# Reading a Nanobody's Interface with an Integrase DNA-Binding Domain

A leucine surrounded by charged side chains stands out on a helix of the target, an integrase DNA-binding domain-containing protein from Enterobacterales. The binder is a nanobody with three binding loops, CDR1 to CDR3. Every structure and outcome here is computed, with nothing measured in a lab.

Target sequence: MPLNARQIETAKPQDKEYKLTDGAGLYLLIKPNRAKYWRLKYRVAGKEKKLSIGVYPDISLAEARLKREEARKIVATGGDPSER

Starting nanobody: EVQLLESGGGLVQPGGSLRLSCAASGFNFSEYSMSWVRQAPGKGPEWVSGIGWDGKRKYYADSVQGRFTISRDNSKNTLYLQMNSLRAEDTAVYYCARLQLVIRSDDEYELSGYSRGQGTLVTVSS

This is the structural model for those sequences.
């Protein structure tokens, strides 16, 4: 299920970090110290990799989704978005 | 070299509309996602809207959702922003930016624009 702004705004820190998933590999990592980081999970050559996108709310949900699109385009053409 | 030229700004009353254009040259426009970023006087830059390279996926900041529409014409190398129901808080210089993921080793992203134009001023005032 895609995220919405209310889910992000009401997300509370827990004892361990946890994820809120938006889909197609994009998720928001909630740290115990209340920091919220956008990450993208993707696969290259059969290996799962993670790309750091930025910090919520400096990077909004909408902007994170656009960056997911660009990263997925790079992967689709055989590249590694972390190398660009 | 990358060139981005914004136009279409002006003075408009609250509730009015404007259409911004951005003429792009010096790169293969159809290969890049594009964004509009605005900067109000005395404020930091604010990402407003973005559009995927093929024009199919469009993204908006909450502050403009439902009022602004981004579009592109890849045959004309042009990015557009239709701004409706304008409010005083939309007053800003609007910049066209080429979206590209910044290459980094571990953990930093930032919105990348190899260039922004000089921007186009939108003033919403009664």
């Amino acid at each position: 299920m895609p995220l919405n702004a209310r889910q992000i705004e009401t997300a509370k820190p827990q004892d361990k970090e946890y994820k809120l998933t938006d889909g197609a590999g994009l998720y928001l990592l909630i740290k115990p110290n209340r920091a919220k980081y956008w990450r993208l999970k993707y696969r290259v050559a059969g290996k799962e990799k993670k790309l750091s996108i930025g910090v919520y709310p400096d990077i909004s949900l909408a902007e994170a989704r656009l960056k997911r699109e660009e990263a997925r385009k790079i992967v689709a053409t055989g590249g590694d978005p972390s190398e660009r | 070299e990358v060139q981005l030229l914004e136009s279409g700004g002006g003075l408009v009353q609250p509730g009015g509309s404007l259409r911004l254009s951005c003429a792009a040259s010096g790169f293969n426009f159809s290969e890049y996602s594009m964004s509009w970023v605005r900067q109000a006087p005395g404020k930091g830059p604010e990402w407003v809207s973005g559009i995927g390279w093929d024009g199919k996926r469009k993204y908006y900041a909450d502050s403009v959702q439902g009022r602004f529409t981004i579009s592109r014409d890849n045959s004309k190398n042009t990015l557009y922003l239709q701004m409706n129901s304008l409010r005083a808080e939309d007053t800003a210089v609007y910049y066209c930016a080429r979206l590209q993921l910044v290459i980094r080793s571990d953990d930093e992203y930032e919105l990348s624009g190899y260039s922004r134009g000089q921007g186009t001023l939108v003033t919403v005032s009664s």

That leucine is target Leu66. Numbering is sequential along each chain, and mutations are always in the binder. Each variant is made from and compared with the baseline, the best design so far.

## 1. Y59R+D107E+L111K

Q: In CDR2, Tyr59 lies against target Ala62, Arg65 and Leu66 and hydrogen-bonds to Glu69. In CDR3, Asp107 grazes target Ser52, and Leu111 target Lys67. What does Y59R+D107E+L111K do to the interaction?

A: It is predicted to loosen it greatly, leaving no reliable pose. Losing the ring that covers the helix may contribute, though no mutation is tested alone.

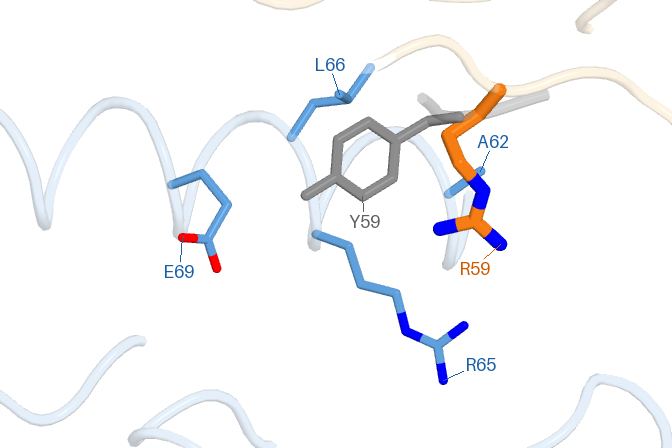
Y59R beside target Ala62, Arg65, Leu66 and Glu69, with the old side chain gray, the new one orange and target residues blue. Only one of the repeated predictions is pictured each time, with dashes for its possible hydrogen bonds; the description keeps to bonds found in a majority of the models.

## 2. G50P+V102F+R104P

Q: Gly50 in CDR2 skims target Leu66. In CDR3, Val102 skims target Arg84, and Arg104 rests on target Ser82. Is binding stronger or weaker with G50P+V102F+R104P?

A: Much weaker, by prediction, with no dependable placement. Proline restricts the backbone, so either new proline could distort its loop.

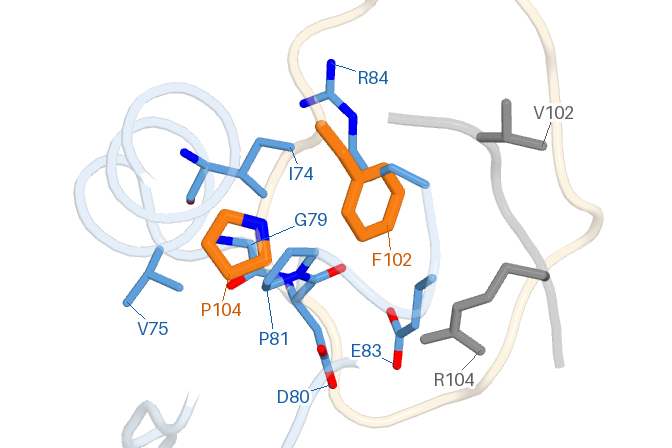
V102F and R104P, laid onto the earlier pose, near target Ile74, Pro81 and Arg84.

## 3. S33R+M34I+W53E

Q: In CDR1, Ser33 hydrogen-bonds to target Glu70, and Met34 brushes target Leu66. Trp53 in CDR2 leans on target Lys73. Does S33R+M34I+W53E make the association less stable?

A: Yes, far less stable in the model, and the pose is uncertain. Arginine may be too long for serine's space, while glutamate lacks tryptophan's broad packing face.

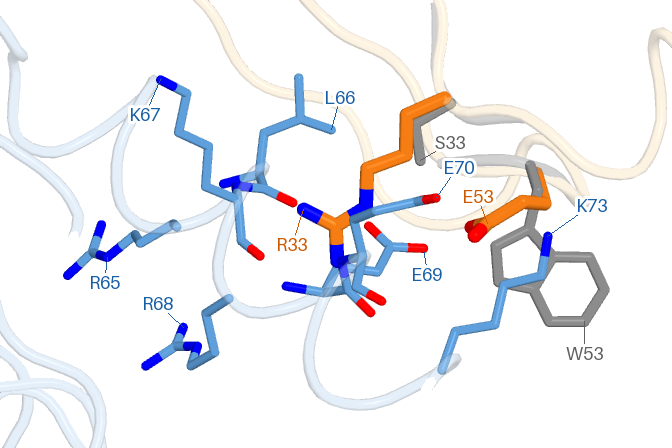
S33R and W53E, laid onto the earlier pose, near target Leu66, Glu69, Glu70 and Lys73.

## 4. E31D+I103A+Y109R

Q: Glu31 in CDR1 has a backbone hydrogen bond to target Lys73. In CDR3, Ile103 grazes target Ser82, and Tyr109 covers target Leu51 and Ser52. How does E31D+I103A+Y109R affect binding?

A: Predicted binding is greatly enhanced, and this becomes the baseline. In a shifted pose, Asp31 forms a salt bridge with target Lys73, as Arg109 does with target Asp58 and Glu63. Ala103 pairs backbone to backbone with target Ser52 and touches Ile53. Charge matching and a closer approach to the strand may both help.

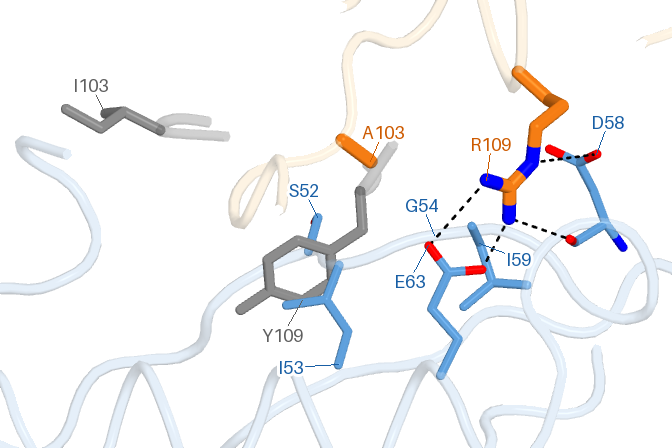
Y109R and I103A near target Ser52, Ile53, Asp58 and Glu63, with the old binder laid onto the new pose.

## 5. D31E+Y32H+R109Y

Q: Binder Asp31 and Arg109 hold those salt bridges, and Tyr32 in CDR1 rests on target Arg84. What does D31E+Y32H+R109Y do to the interaction?

A: It loosens the modelled interaction sharply. The pose moves, with His32 bonding to target Glu70 and Tyr109 to the backbone of target Lys50 and Ser52. These contacts apparently fail to repay the lost salt bridges.

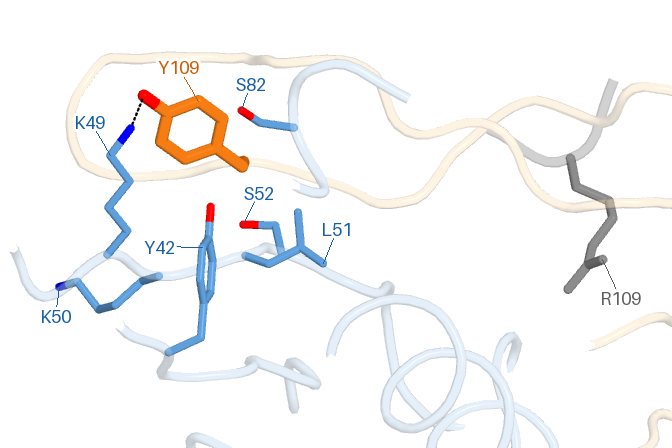
R109Y near target Lys49, Lys50, Leu51 and Ser52, with the old binder laid onto the new pose.

## 6. Y32H+Y59N+L101Y

Q: Binder Tyr32 meets target Arg84, and Tyr59 covers the helix. Leu101 in CDR3 nestles among target Leu51, Lys67, Ala71 and Pro81. Is binding stronger or weaker with Y32H+Y59N+L101Y?

A: It is predicted to be far weaker, without a trustworthy pose. Asparagine probably cannot replace the ring's packing, and tyrosine may crowd the leucine's niche.

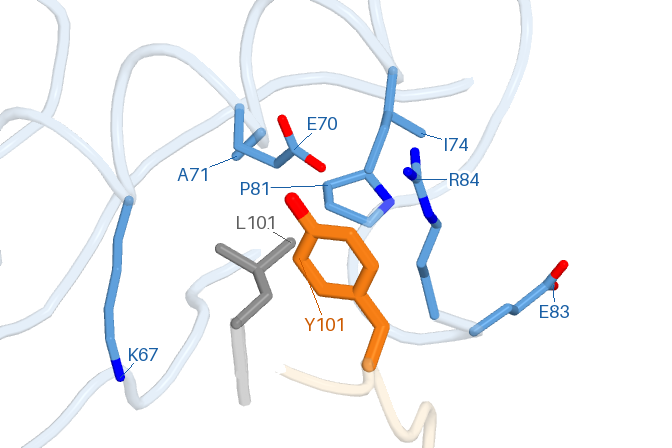
L101Y, laid onto the earlier pose, near target Lys67, Ala71, Ile74 and Pro81.

## 7. A103V

Q: Binder Ala103 bonds to the backbone of target Ser52 and touches Ile53. Does A103V destabilise the association?

A: No, predicted stability is about the same, and the baseline keeps alanine. Val103 meets target Gly54 instead, suggesting that either small side chain fits.

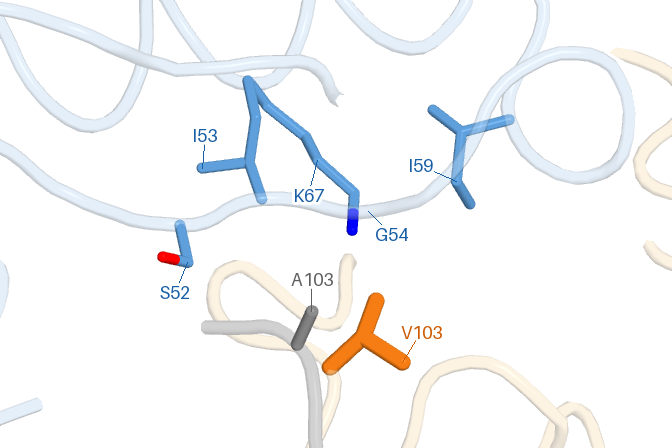
A103V beside target Ser52, Ile53 and Gly54.

## 8. Q100R+V102T+R109F

Q: In CDR3, Gln100 has a backbone hydrogen bond to target Lys67, Val102 touches target Leu51, and Arg109 pairs with target Asp58 and Glu63. What follows for binding from Q100R+V102T+R109F?

A: Computed binding is greatly reduced, and no clear pose emerges. Phenylalanine cannot form salt bridges, and here nothing seems to compensate.

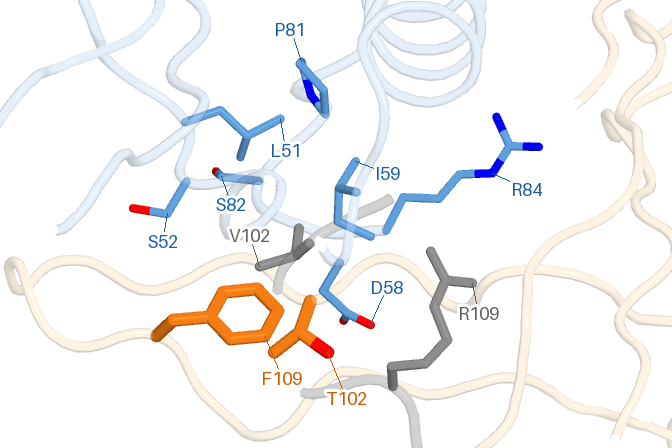
R109F and V102T, laid onto the earlier pose, near target Leu51, Ser52 and Asp58.

## 9. V102Y

Q: Binder Val102 sits against Leu51 on a target strand. What does V102Y do to the interaction?

A: It loosens the predicted interaction. Tyr102 keeps target Leu51 and bonds to the backbone of Ser82, and binder Asp106 gains a salt bridge with target Arg39. However, Ala103 leaves target Ile53, and Arg109 loses its bridge to target Glu63. The larger ring seems to rearrange CDR3 at a net cost.

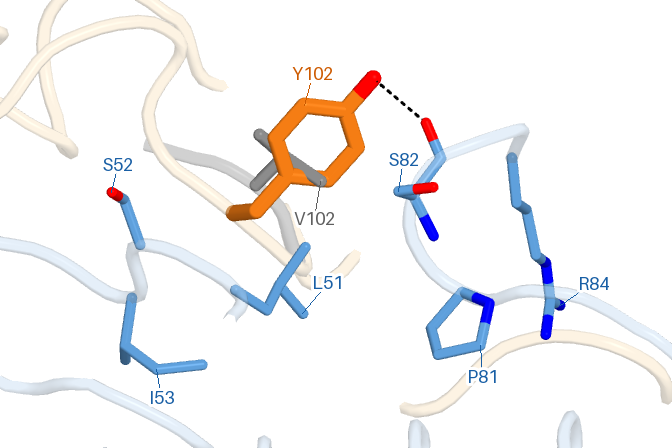
V102Y beside target Leu51, Ile53 and Ser82.

## 10. L101Q+V102W+R109N

Q: Binder Leu101 and Val102 share target Leu51, while Arg109 engages target Asp58 and Glu63. Is binding stronger or weaker with L101Q+V102W+R109N?

A: Much weaker in the model. The pose shifts, and Trp102 spreads over target Leu51, Lys67, Glu70 and Ala71, but Gln101 and Asn109 find no lasting partner. The tryptophan probably cannot offset the lost leucine packing and charge pairing.

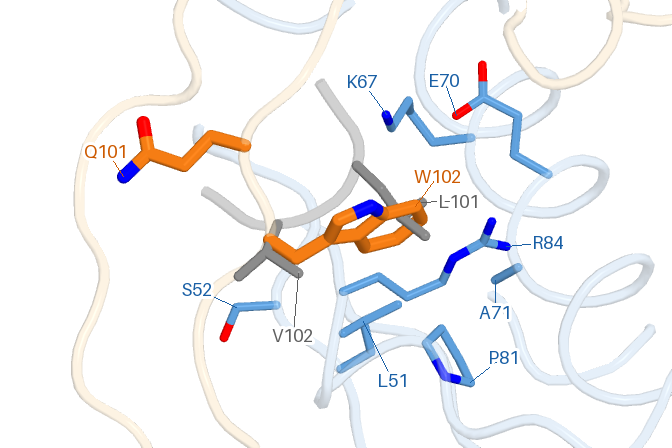
V102W and L101Q near target Leu51, Lys67, Glu70 and Ala71.

## 11. S33R+V102F+R109H

Q: Binder Ser33 touches target Leu66 and bonds to Glu70. Val102 meets target Leu51, and Arg109 target Asp58 and Glu63. Does S33R+V102F+R109H make the association less stable?

A: Yes, predicted stability falls steeply, and the pose is unresolved. Bulk at 33 or 102 could be responsible, as could histidine's mostly neutral side chain.

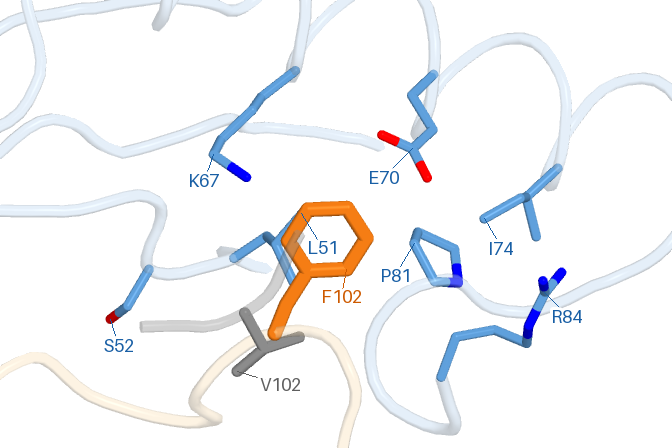
V102F near target Leu51, Lys67, Glu70 and Pro81.

## 12. G50N+Y59L+V102F

Q: Binder Gly50 skims target Leu66, Tyr59 covers the same helix, and Val102 touches target Leu51. How does G50N+Y59L+V102F affect binding?

A: Expected binding is greatly reduced, with no reliable contacts to inspect. Crowding at 50 or 102 and loss of the flat ring at 59 are all plausible causes.

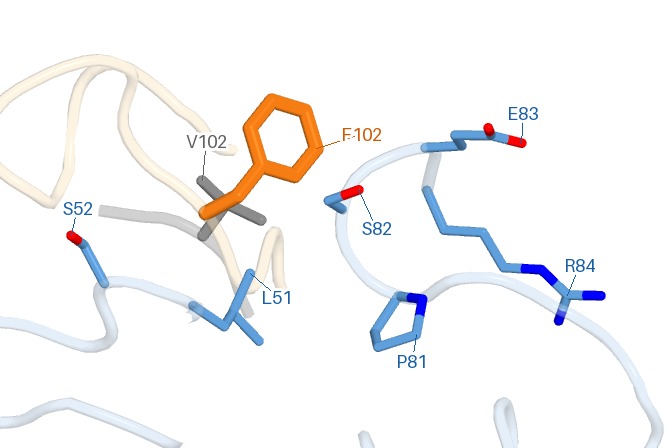
V102F near target Leu51, Pro81, Ser82 and Arg84.

## 13. S33A+G50L+R57L

Q: Binder Ser33 bonds to target Glu70, Gly50 lies near target Leu66, and Arg57 in CDR2 forms a salt bridge with target Glu69. What does S33A+G50L+R57L do to the interaction?

A: It loosens it severely in the prediction, which settles on no pose. Removing polar partners for these glutamates is probably costly, and leucine may not fit at 50.

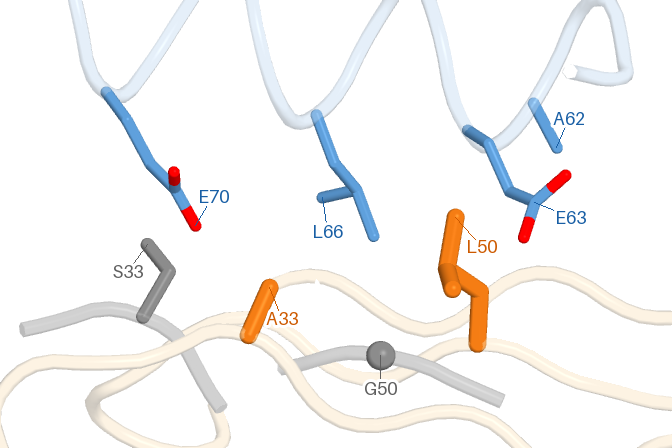
S33A and G50L near target Ala62, Glu63, Leu66 and Glu70.

## 14. Y32H+R109Y+L111F

Q: Binder Tyr32 rests on target Arg84, Arg109 pairs with target Asp58 and Glu63, and Leu111 has no consistent contact. Is binding stronger or weaker with Y32H+R109Y+L111F?

A: Stronger, by prediction, and all three carry forward. In a shifted pose, His32 hydrogen-bonds to target Glu70, Tyr109 lies against target Tyr42, Asp80, Pro81 and Ser82, and Phe111 reaches target Leu51, Ile53 and Lys67. Variant 5 shares His32 and Tyr109 yet fares poorly, so Phe111, the retained Asp31 or both appear to make the difference.

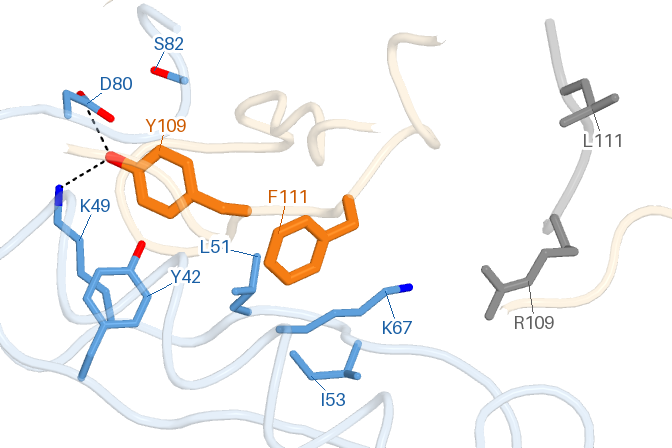
R109Y and L111F near target Tyr42, Leu51, Ile53, Lys67 and Asp80, with the old binder laid onto the new pose.

## 15. Y59F

Q: Binder Tyr59 lies on target Arg65 and Leu66 and hydrogen-bonds to Glu69. Does Y59F destabilise the association?

A: No, computed stability holds about level, and tyrosine stays in the baseline. Phe59 covers target Ala62, Arg65, Leu66 and Glu69, suggesting that the ring matters more than its hydroxyl.

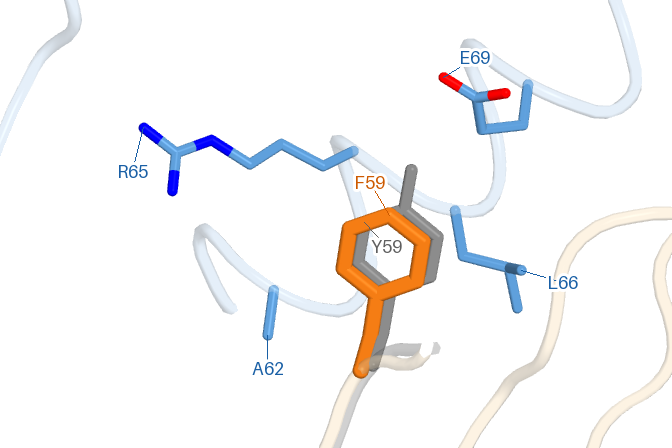
Y59F beside target Ala62, Arg65, Leu66 and Glu69.

## 16. G52A

Q: Gly52 in CDR2 only just reaches target Leu66 and Glu69. What is the consequence of G52A for binding?

A: Predicted binding is enhanced, and Ala52 joins the baseline. It and binder Tyr59 now press against target Glu69, while binder Asp54 no longer sits close to that like charge. The methyl group may fill a small gap and steady the loop.

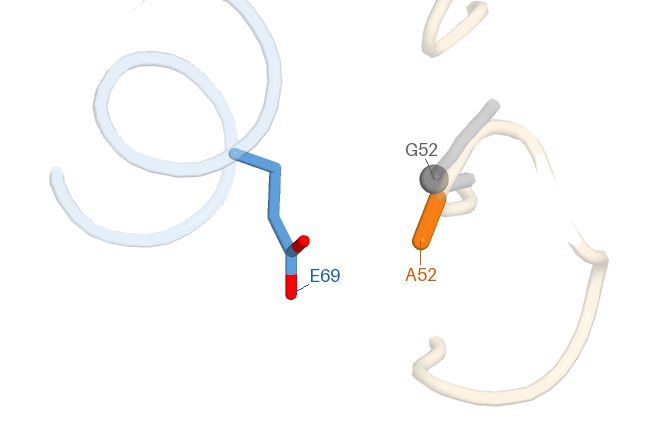
G52A beside target Glu69.

## 17. S33R+I51T+F111T

Q: Binder Ser33 has a backbone hydrogen bond to target Glu70, Ile51 in CDR2 brushes target Leu66, and Phe111 covers target Leu51, Ile53 and Lys67. What does S33R+I51T+F111T do to the interaction?

A: It greatly loosens the modelled interaction, leaving the placement in doubt. Threonine is probably too small and polar to replace Phe111, and arginine may again crowd position 33.

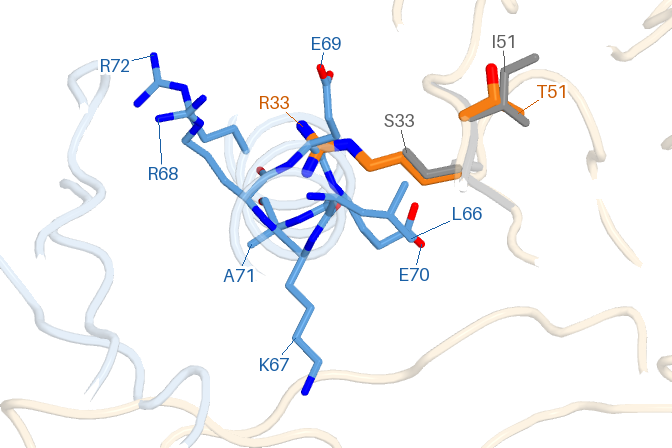
S33R and I51T, laid onto the earlier pose, near target Leu66, Glu69 and Glu70.

## 18. M34V+S35Y+A103Y

Q: Met34 and Ser35 in CDR1 graze target Leu66, and binder Ala103 now rests on target Pro81. Is binding stronger or weaker with M34V+S35Y+A103Y?

A: Far weaker, as computed. Val34 and Tyr35 still hardly reach the target, and Tyr103 moves to target Ser82. His32 loses target Glu70 and Ala52 loses target Glu69, so the added bulk may unseat these loops from the helix.

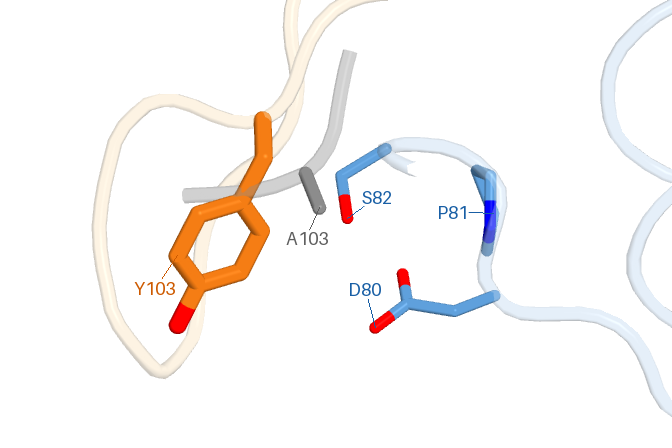
A103Y beside target Asp80, Pro81 and Ser82.

## The best design

Variant 16 is the overall best, with predicted binding far better than the start. It carries E31D+Y32H+G52A+I103A+L111F, with position 109 back at tyrosine.

Final sequence: EVQLLESGGGLVQPGGSLRLSCAASGFNFSDHSMSWVRQAPGKGPEWVSGIAWDGKRKYYADSVQGRFTISRDNSKNTLYLQMNSLRAEDTAVYYCARLQLVARSDDEYEFSGYSRGQGTLVTVSS

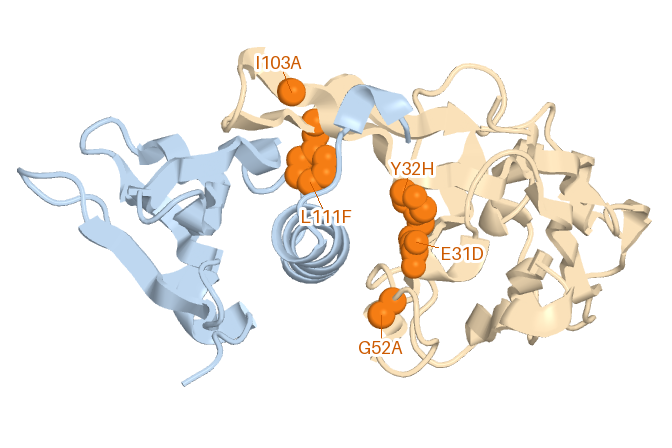
The whole final complex, with the target pale blue, the binder pale orange and side chains that differ from the start as orange spheres.

## What this target wants

Along the helix, the predictions favor aromatic cover for target Ala62 and Leu66, supplied by framework Trp47 and by tyrosine or phenylalanine at binder position 59. They also favor polar partners for the glutamates: binder Arg57 for target Glu69, and binder His32 and Ser33 for target Glu70. Alanine at binder position 52 is the only gain traced to a single mutation.

In CDR3, the favored design sets hydrophobic Leu101 and Phe111 around target Leu51, and Tyr109 against target Tyr42, Val75 and Pro81. Acidic Asp107 and Glu108 pair with target Lys49. Arginine at 109 suits a different pose, so that choice depends on the surrounding mutations.

The predictions favor keeping binder position 102 compact and 103 small. They argue against enlarging 33 or 50, removing the ring at 59, or making 101 or 111 polar, although those warnings rest on variants with several mutations.